Mutating a helical minibinder against a bacterial DUF433 protein

The surface that the binder covered on this bacterial DUF433 domain-containing protein was mostly helical, with a few loop residues mixed in. It offered aliphatic and aromatic side chains interspersed with charges of both signs. The structures and binding effects described here were all computational predictions, with no experimental measurement behind them.

Target sequence: MERTKVKQRHPLIVKRRDICGGRPTIAGTRIKVSQIVLEYEHLGWTPDEIVRAHPHLTLSQIHAALAYYYDHPEEINEEMRESEELVESLKGEYAKRPTAEAV

Starting binder sequence: GLSKKTADKLFKIMLNFEKEVEKEASKKPISSSEELSLFLEYLDKIKKVGGEEGIDIAEDYMKNTLKKVAKKQ

In silico complex, binder last:
Amino acid sequence: MERTKVKQRHPLIVKRRDICGGRPTIAGTRIKVSQIVLEYEHLGWTPDEIVRAHPHLTLSQIHAALAYYYDHPEEINEEMRESEELVESLKGEYAKRPTAEAV
Amino acid sequence: GLSKKTADKLFKIMLNFEKEVEKEASKKPISSSEELSLFLEYLDKIKKVGGEEGIDIAEDYMKNTLKKVAKKQ
């Protein structure tokens, strides 16, 4: 006897505290919605190319991630901005690391 | 958290990816097929080092590198 209510707009997208810091992910995976958006919207990869990068995903799951994004663009855009800032910070920290120089 | 040793290995891989992407982009614009091929090669290297959080960060680093290179072309 199941009492599952079909009220979720995005049943394939979950937020779990122990997965990617609670960011939206495809259920059953560690793949963030923001990763799919970056690949599709910004890298211009086709859904088939995205499946090649994530061989355990279906086209249905990829489109579910995009649907979540189009309903929650501010949330996902902020997440991508935070990722860009982290990457730039890491590049800055690595550039400051001492290197051995020949004497 | 990631150990310092694992973080250092991942940073080396990410830097090598960046250098190779920049080298290929200096020759001609990189197609999505070439981007994907390079990404998959280095993803394999990252996964062999391990650490789920480190892999997530390294993937983000590599994809942002591709995004920046595409904008410069």
């Amino acid at each position: 006897m199941e009492r599952t209510k079909v009220k979720q707009r995005h049943p394939l997208i979950v937020k779990r505290r122990d997965i990617c810091g609670g960011r939206p992910t495809i259920a059953g995976t560690r793949i963030k919605v923001s990763q799919i958006v970056l690949e599709y919207e910004h890298l211009g990869w086709t859904p088939d190319e995205i499946v090649r990068a994530h061989p355990h995903l279906t086209l249905s799951q990829i489109h579910a991630a995009l649907a979540y994004y189009y309903d929650h663009p501010e949330e996902i855009n902020e997440e991508m901005r935070e990722s860009e800032e982290l990457v730039e910070s890491l590049k800055g920290e690595y550039a400051k690391r001492p290197t051995a120089e020949a004497v | 958290g990631l150990s310092k040793k694992t973080a250092d290995k991942l940073f080396k891989i990410m830097l090598n990816f960046e250098k190779e992407v920049e080298k290929e982009a200096s020759k001609k614009p990189i197609s999505s097929s070439e981007e994907l091929s390079l990404f998959l090669e280095y993803l394999d290297k990252i996964k062999k080092v391990g650490g789920e959080e480190g892999i997530d960060i390294a993937e983000d680093y590599m994809k942002n590198t591709l995004k920046k290179v595409a904008k410069k072309q």

The binder used three helices. Helix 1 faced the target's Lys91, Tyr94 and Arg97, helix 2 lay against its Trp45, Glu49, Arg52 and Ala53, and helix 3 spanned a broad area from its Arg30 across Leu38 to Val87. Each round mutated the best binder so far, called the parent, which at first was the starting design.

The first round introduced Glu18Lys, and the prediction was much looser binding. In the parent, Glu18 on helix 1 formed a salt bridge with the target's Lys91. The variant could not be placed reliably on the target, but the reversal presumably turned an attraction into a repulsion.

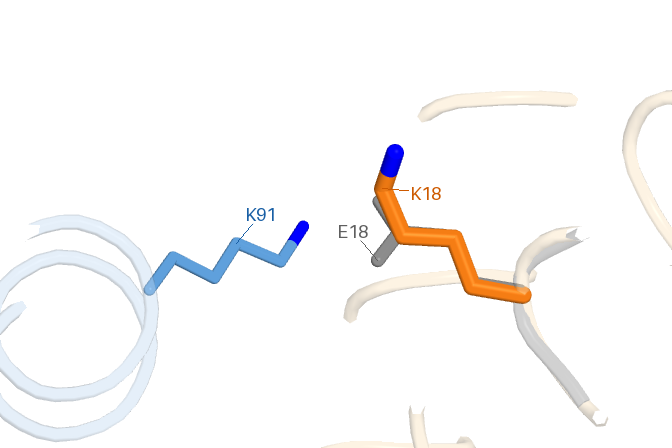
Glu18Lys overlaid on the parent's pose near target Lys91, with the old side chain in gray, the new one in orange and target residues in blue. Only one of the repeated predictions is pictured each time, with dashes for its possible hydrogen bonds; the discussion ignores those that don't recur across predictions.

Ser32Tyr appeared strongly detrimental to predicted binding. The binder's Ser32, on helix 2, had hydrogen-bonded to the target's Glu49, and with tyrosine no dependable binding mode emerged. Tyrosine also has a hydroxyl, but holds it much farther from the backbone, so it probably could not reproduce that close contact.

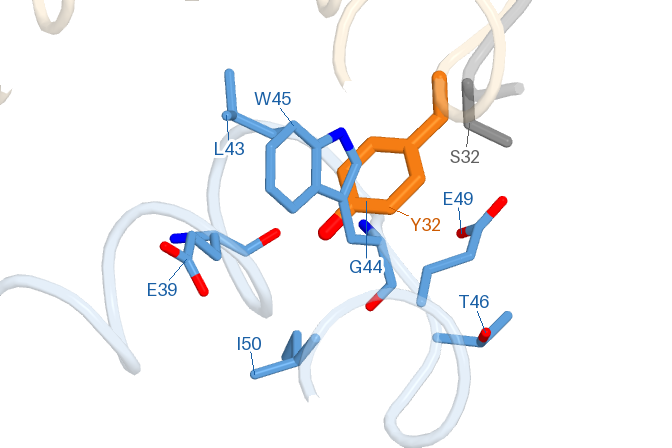
Ser32Tyr overlaid on the parent's pose, with target residues including Trp45, Thr46 and Glu49.

For the binder carrying Glu53Lys, the computed association was disfavored relative to the parent. The binder's Glu53, on helix 3, had no persistent contact with the target, and the variant's placement was uncertain. The contacts did not explain this loss.

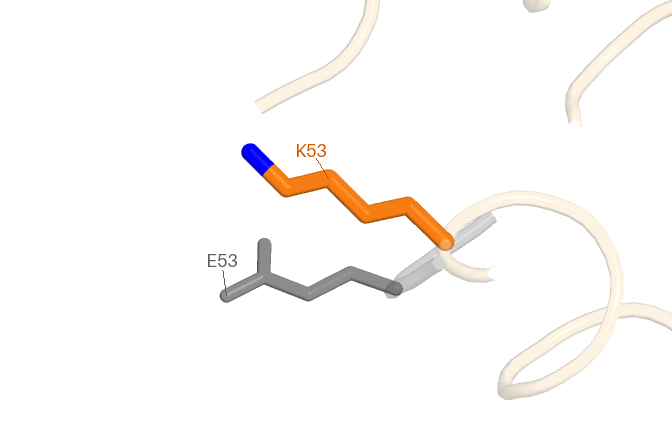
Glu53Lys, with no target residue near enough to be drawn.

Phe11Leu seemed to hurt modelled binding badly. Phe11 on helix 1 had rested against the target's Tyr94, whereas the leucine variant found no convincing position. Leucine is also hydrophobic, so the size or flat aromatic face of phenylalanine was probably what mattered.

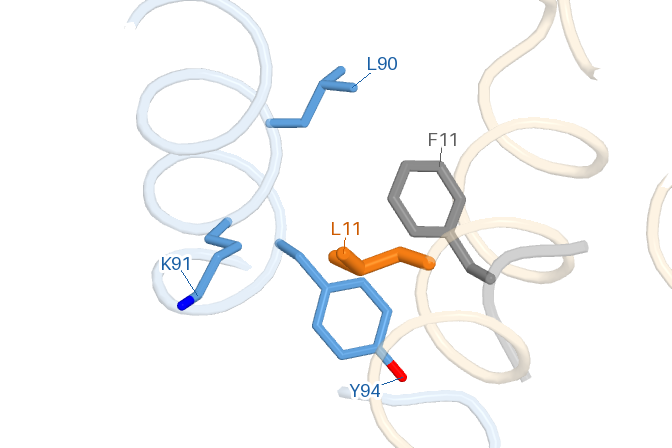
Phe11Leu with target Leu90, Lys91 and Tyr94.

With Glu18Ser, the prediction was far weaker binding. The salt bridge to the target's Lys91 was no longer possible, and the complex was poorly defined. Serine is short and neutral, which suggested that removing the carboxylate was costly even without adding a positive charge.

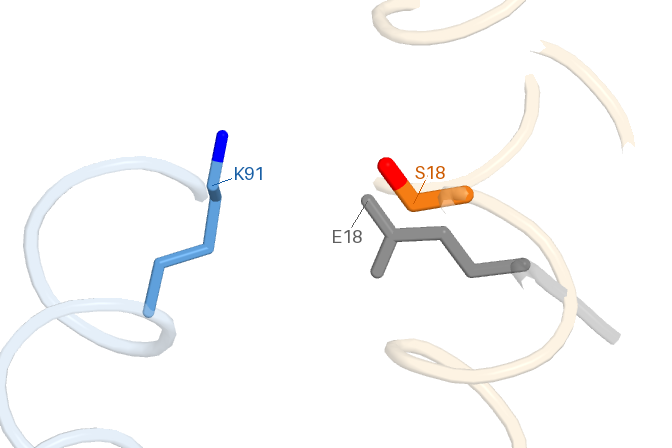
Glu18Ser with target Lys91.

Glu18Gln appeared detrimental to computed binding. Glutamine has nearly the shape of glutamate, yet it only grazed the target's Lys91, pointing to charge as the important property. Elsewhere, the binder's Leu40 gained contact with the target's Ala53, while the binder's Glu59 came close to the like-charged Glu39 of the target.

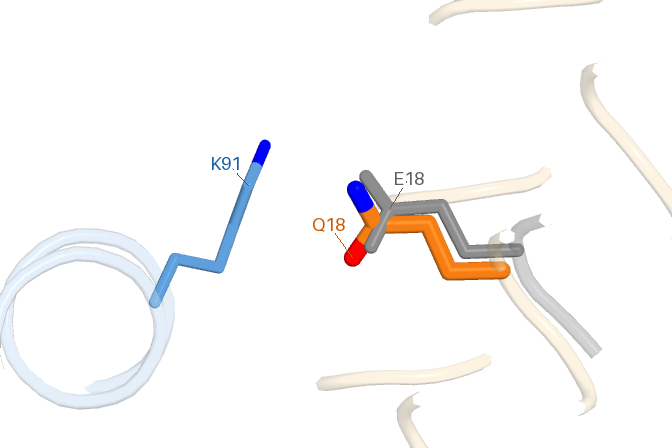
Glu18Gln with target Lys91.

With Tyr61Arg, the modelled association was heavily disfavored. Tyr61 on helix 3 had lain against the target's Val87 and Lys91, and the arginine variant had no trustworthy orientation. A ring suits valine and the aliphatic stem of lysine, while arginine probably covered them less well and brought a positive charge near Lys91.

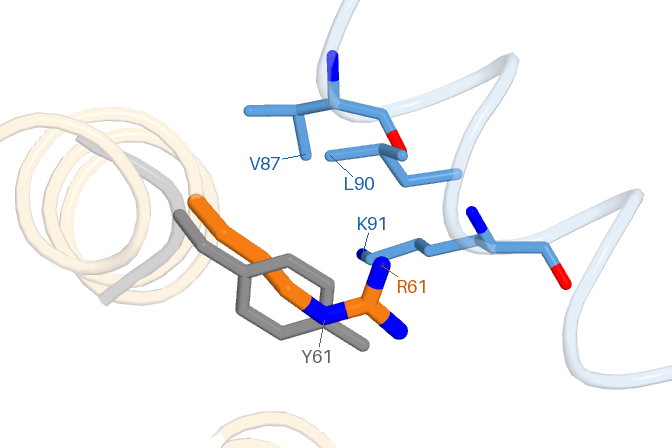
Tyr61Arg overlaid on the parent's pose, with target Val87, Leu90 and Lys91.

Glu18Thr seemed to hurt predicted binding. Where glutamate had paired with the target's Lys91, threonine made no lasting contact at all. This short, branched, neutral side chain apparently had neither the reach nor the charge for the job.

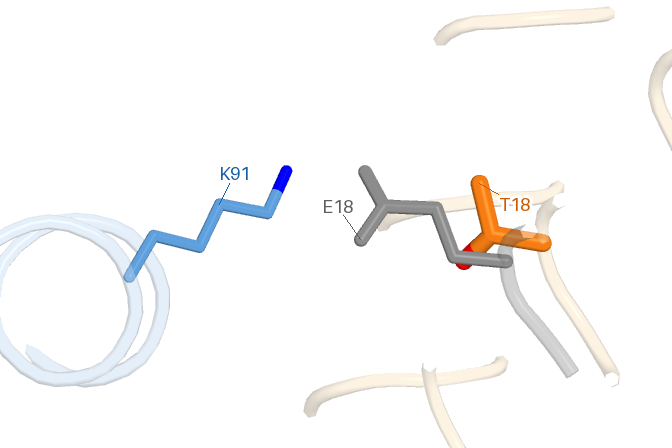
Glu18Thr with target Lys91.

Introducing Glu18Tyr gave much looser binding in the prediction. The variant's position on the target was unresolved. Tyrosine had ample length, but a neutral ring was evidently no substitute for an ion pair with the target's Lys91.

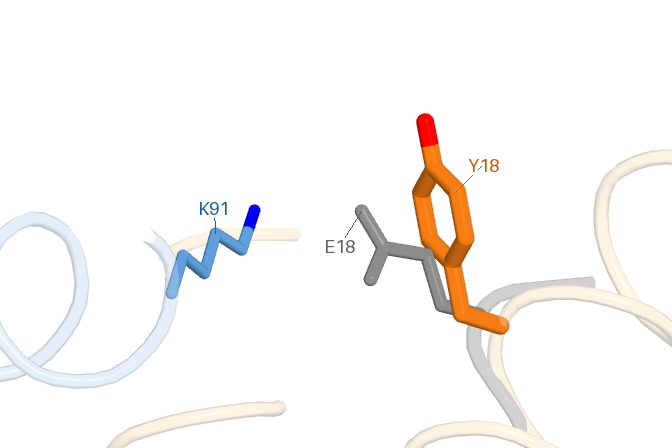
Glu18Tyr overlaid on the parent's pose near target Lys91.

Glu52Phe appeared unfavorable for modelled binding. The binder's Glu52 on helix 3 had formed a salt bridge with Arg30 in a target loop. Aromatic rings can stack against arginine, but this phenylalanine found no stable partner, so the ion pair seems to have been lost for nothing in return.

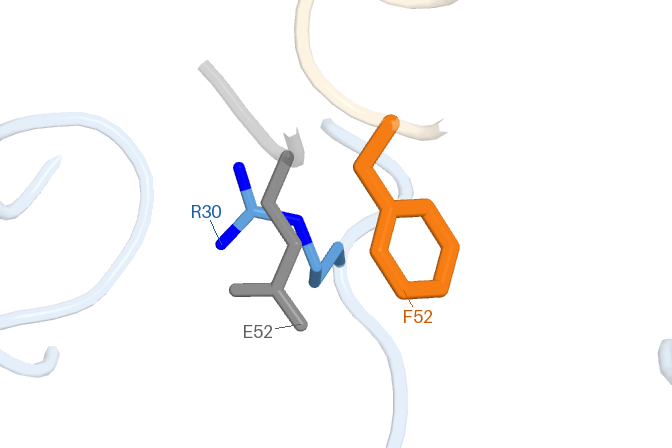
Glu52Phe with target Arg30.

For the binder carrying Leu40Glu, the predicted association was weaker than the parent's. Leu40 on helix 2 had only brushed the target's Arg52 and Ala53. Glutamate might have paired with that arginine, but no reliable complex emerged. A charge may have been unwelcome beside the alanine, or the leucine may have supported the binder's own fold.

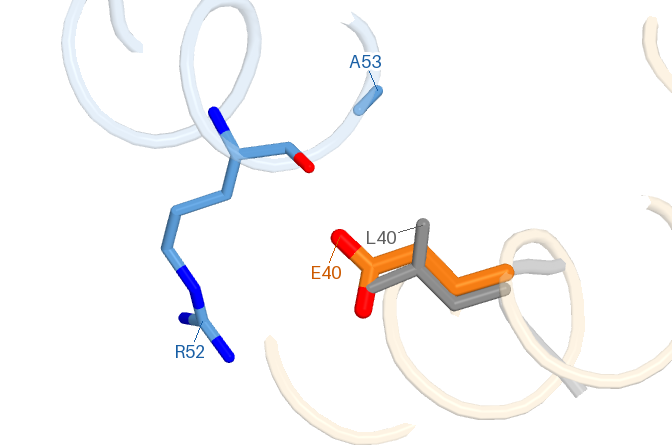
Leu40Glu overlaid on the parent's pose, with target Arg52 and Ala53.

Leu15Phe seemed neutral for computed binding. Leu15 on helix 1 had made no consistent target contact, whereas phenylalanine reached the target's Tyr94. That ring was already met by the binder's Phe11, so a further contact perhaps added little. The mutation was not kept.

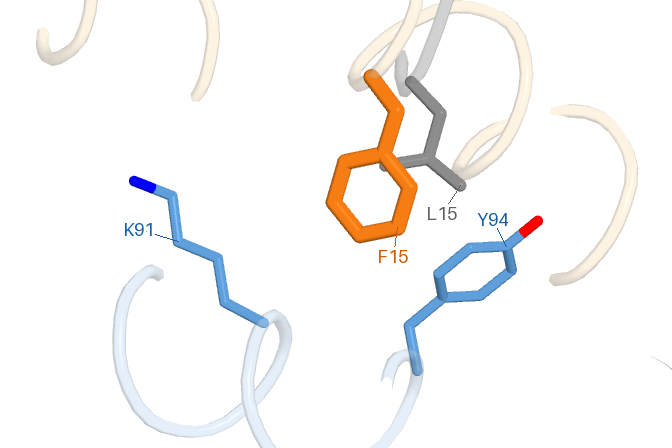
Leu15Phe with target Lys91 and Tyr94.

With Ser32Trp, much looser binding was expected. The serine hydroxyl that bonded to the target's Glu49 was gone, and the variant could not be positioned with any certainty. Together with the tyrosine result, this suggested that a large ring did not fit this spot on helix 2.

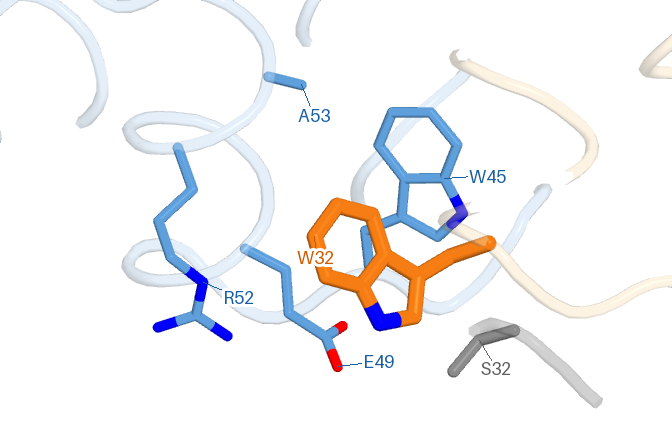
Ser32Trp with target Trp45, Glu49, Arg52 and Ala53.

Asn64Gly appeared detrimental to predicted binding. Asn64 on helix 3 had touched the target's Val87, and glycine kept no regular contact. Removing the side chain likely left a gap at the interface, and glycine also tends to destabilize a helix.

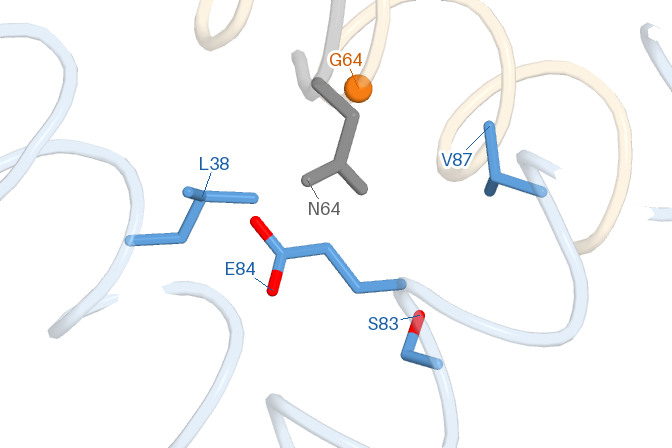
Asn64Gly with target Leu38, Ser83, Glu84 and Val87.

For the binder carrying Leu36Tyr, the computed association was strongly disfavored. Leu36 on helix 2 had nestled among the target's Trp45, Glu49, Arg52 and Ala53, and with tyrosine the binding mode became indeterminate. The longer, rigid side chain was probably too much for a niche that leucine already filled.

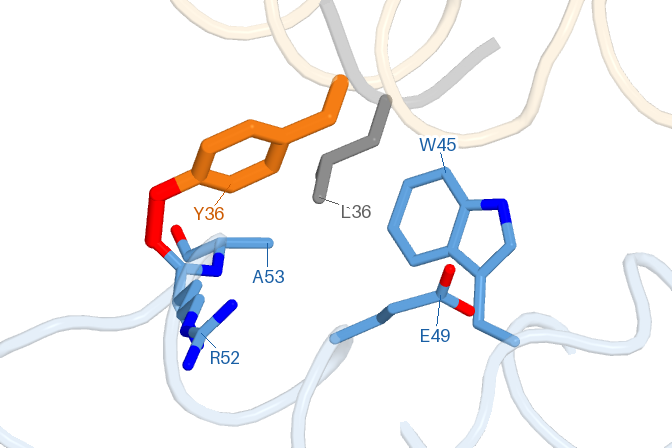
Leu36Tyr with target Trp45, Glu49, Arg52 and Ala53.

Glu18Arg seemed to hurt modelled binding severely. Like lysine, arginine replaced the acidic partner of the target's Lys91 with a positive charge, and no credible arrangement was found. Every replacement here had removed the negative charge and fared worse, although the contacts did not explain why serine and tyrosine cost more than threonine.

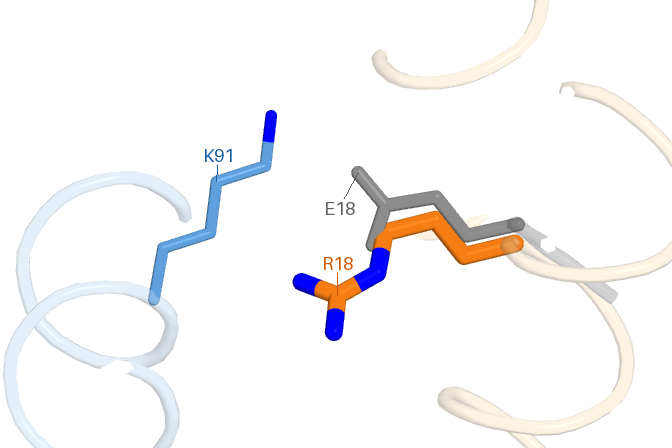
Glu18Arg with target Lys91.

Introducing Lys63Leu gave much tighter predicted binding. Lys63 on helix 3 had lain against the target's Leu38 and Glu39, forming a salt bridge with the latter. Leucine gave up the bridge, kept contact with both residues and added the target's Gln35. Elsewhere, the binder's Phe39 gained contact with the target's Ala53, and the binder's Asn64 with the target's Glu84. The site was probably more hydrophobic than its polar residues implied: leucine could fit against Leu38 and the carbon stems of its neighbors without the cost of partly burying a charge. This variant became the parent.

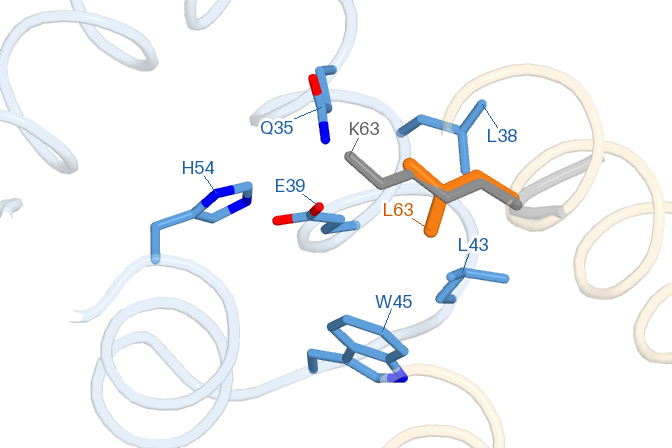
Lys63Leu with target residues including Gln35, Leu38 and Glu39.

Asn64Phe, made on that new parent, appeared beneficial to computed binding. The asparagine had been touching only the target's Glu84, whereas the ring reached its Leu38, Met80 and Ser83 as well. Phenylalanine seemed to fill a partly hydrophobic hollow that asparagine left open, consistent with the earlier loss when glycine removed the side chain. The binder carrying Lys63Leu/Asn64Phe became the parent.

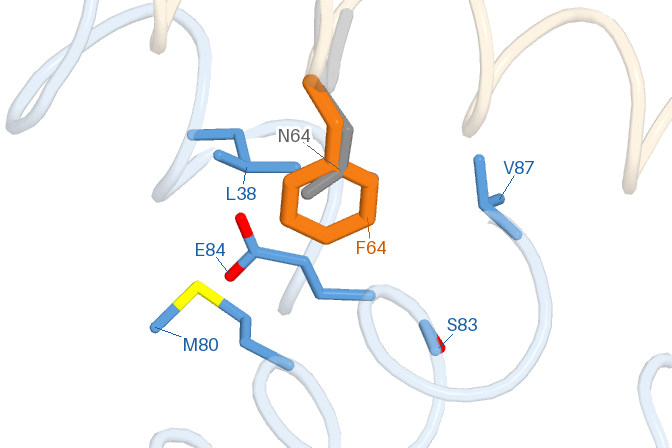
Asn64Phe with target Leu38, Met80, Ser83, Glu84 and Val87.

With Tyr61Trp added, the predicted association was on par with the parent's. Tryptophan met the same target residues as tyrosine, Val87 and Lys91. The binder's Asp8 gained contact with the target's Tyr94, while the binder's Phe64 lost touch with the target's Met80. Unlike arginine, either aromatic ring seemed to serve here, but the larger one brought no clear benefit and was not kept.

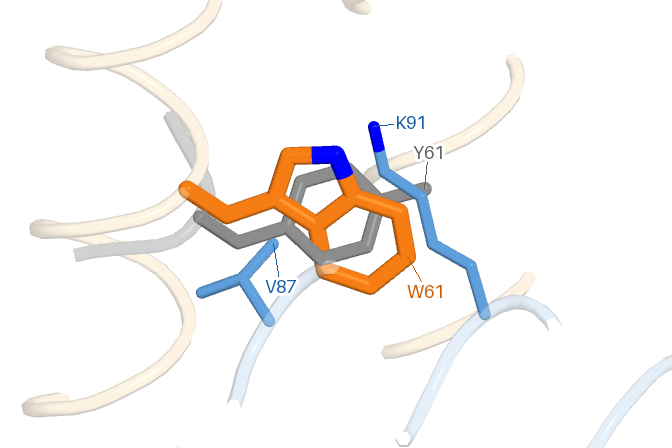
Tyr61Trp with target Val87 and Lys91.

The best design overall was therefore Lys63Leu/Asn64Phe. It was predicted to bind much better than the starting design, and its interface was modelled with confidence.

Final binder sequence: GLSKKTADKLFKIMLNFEKEVEKEASKKPISSSEELSLFLEYLDKIKKVGGEEGIDIAEDYMLFTLKKVAKKQ

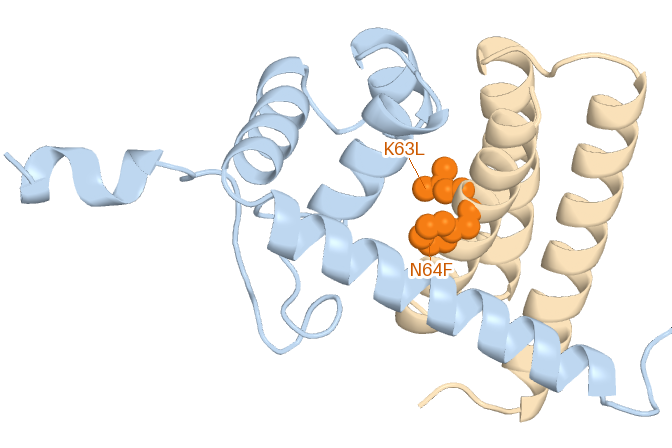
The whole final complex, with the target in pale blue, the binder in pale orange and the Lys63Leu and Asn64Phe side chains as orange spheres.

Taken together, the predictions favored hydrophobic side chains on helix 3 around the target's Leu38: leucine at binder position 63, even at the price of a salt bridge, and phenylalanine at 64, reaching toward the target's Met80. They also favored an aromatic ring at binder position 61 against the target's Val87 and Lys91, and phenylalanine at 11 against its Tyr94. On helix 2, they preferred leucine at 36 beside the target's Trp45, and a small hydrogen-bonding serine at 32 facing its Glu49.

Among the charges, the predictions favored keeping glutamate at binder position 18 for the target's Lys91 and at 52 for its Arg30. The final model also paired the binder's Asp8, Asp56, Asp60 and Lys67 with the target's Arg97, Arg30, Lys32 and Glu84, respectively, though these were never mutated. The changes to avoid, by the same predictions, were positive charge at binder positions 18, 53 or 61, neutral replacements for Glu18, bulky rings at 32, 36 or 52, leucine at 11, glutamate at 40 and glycine at 64. Extra aromatic bulk at 15 or 61 was tolerated but brought no predicted gain.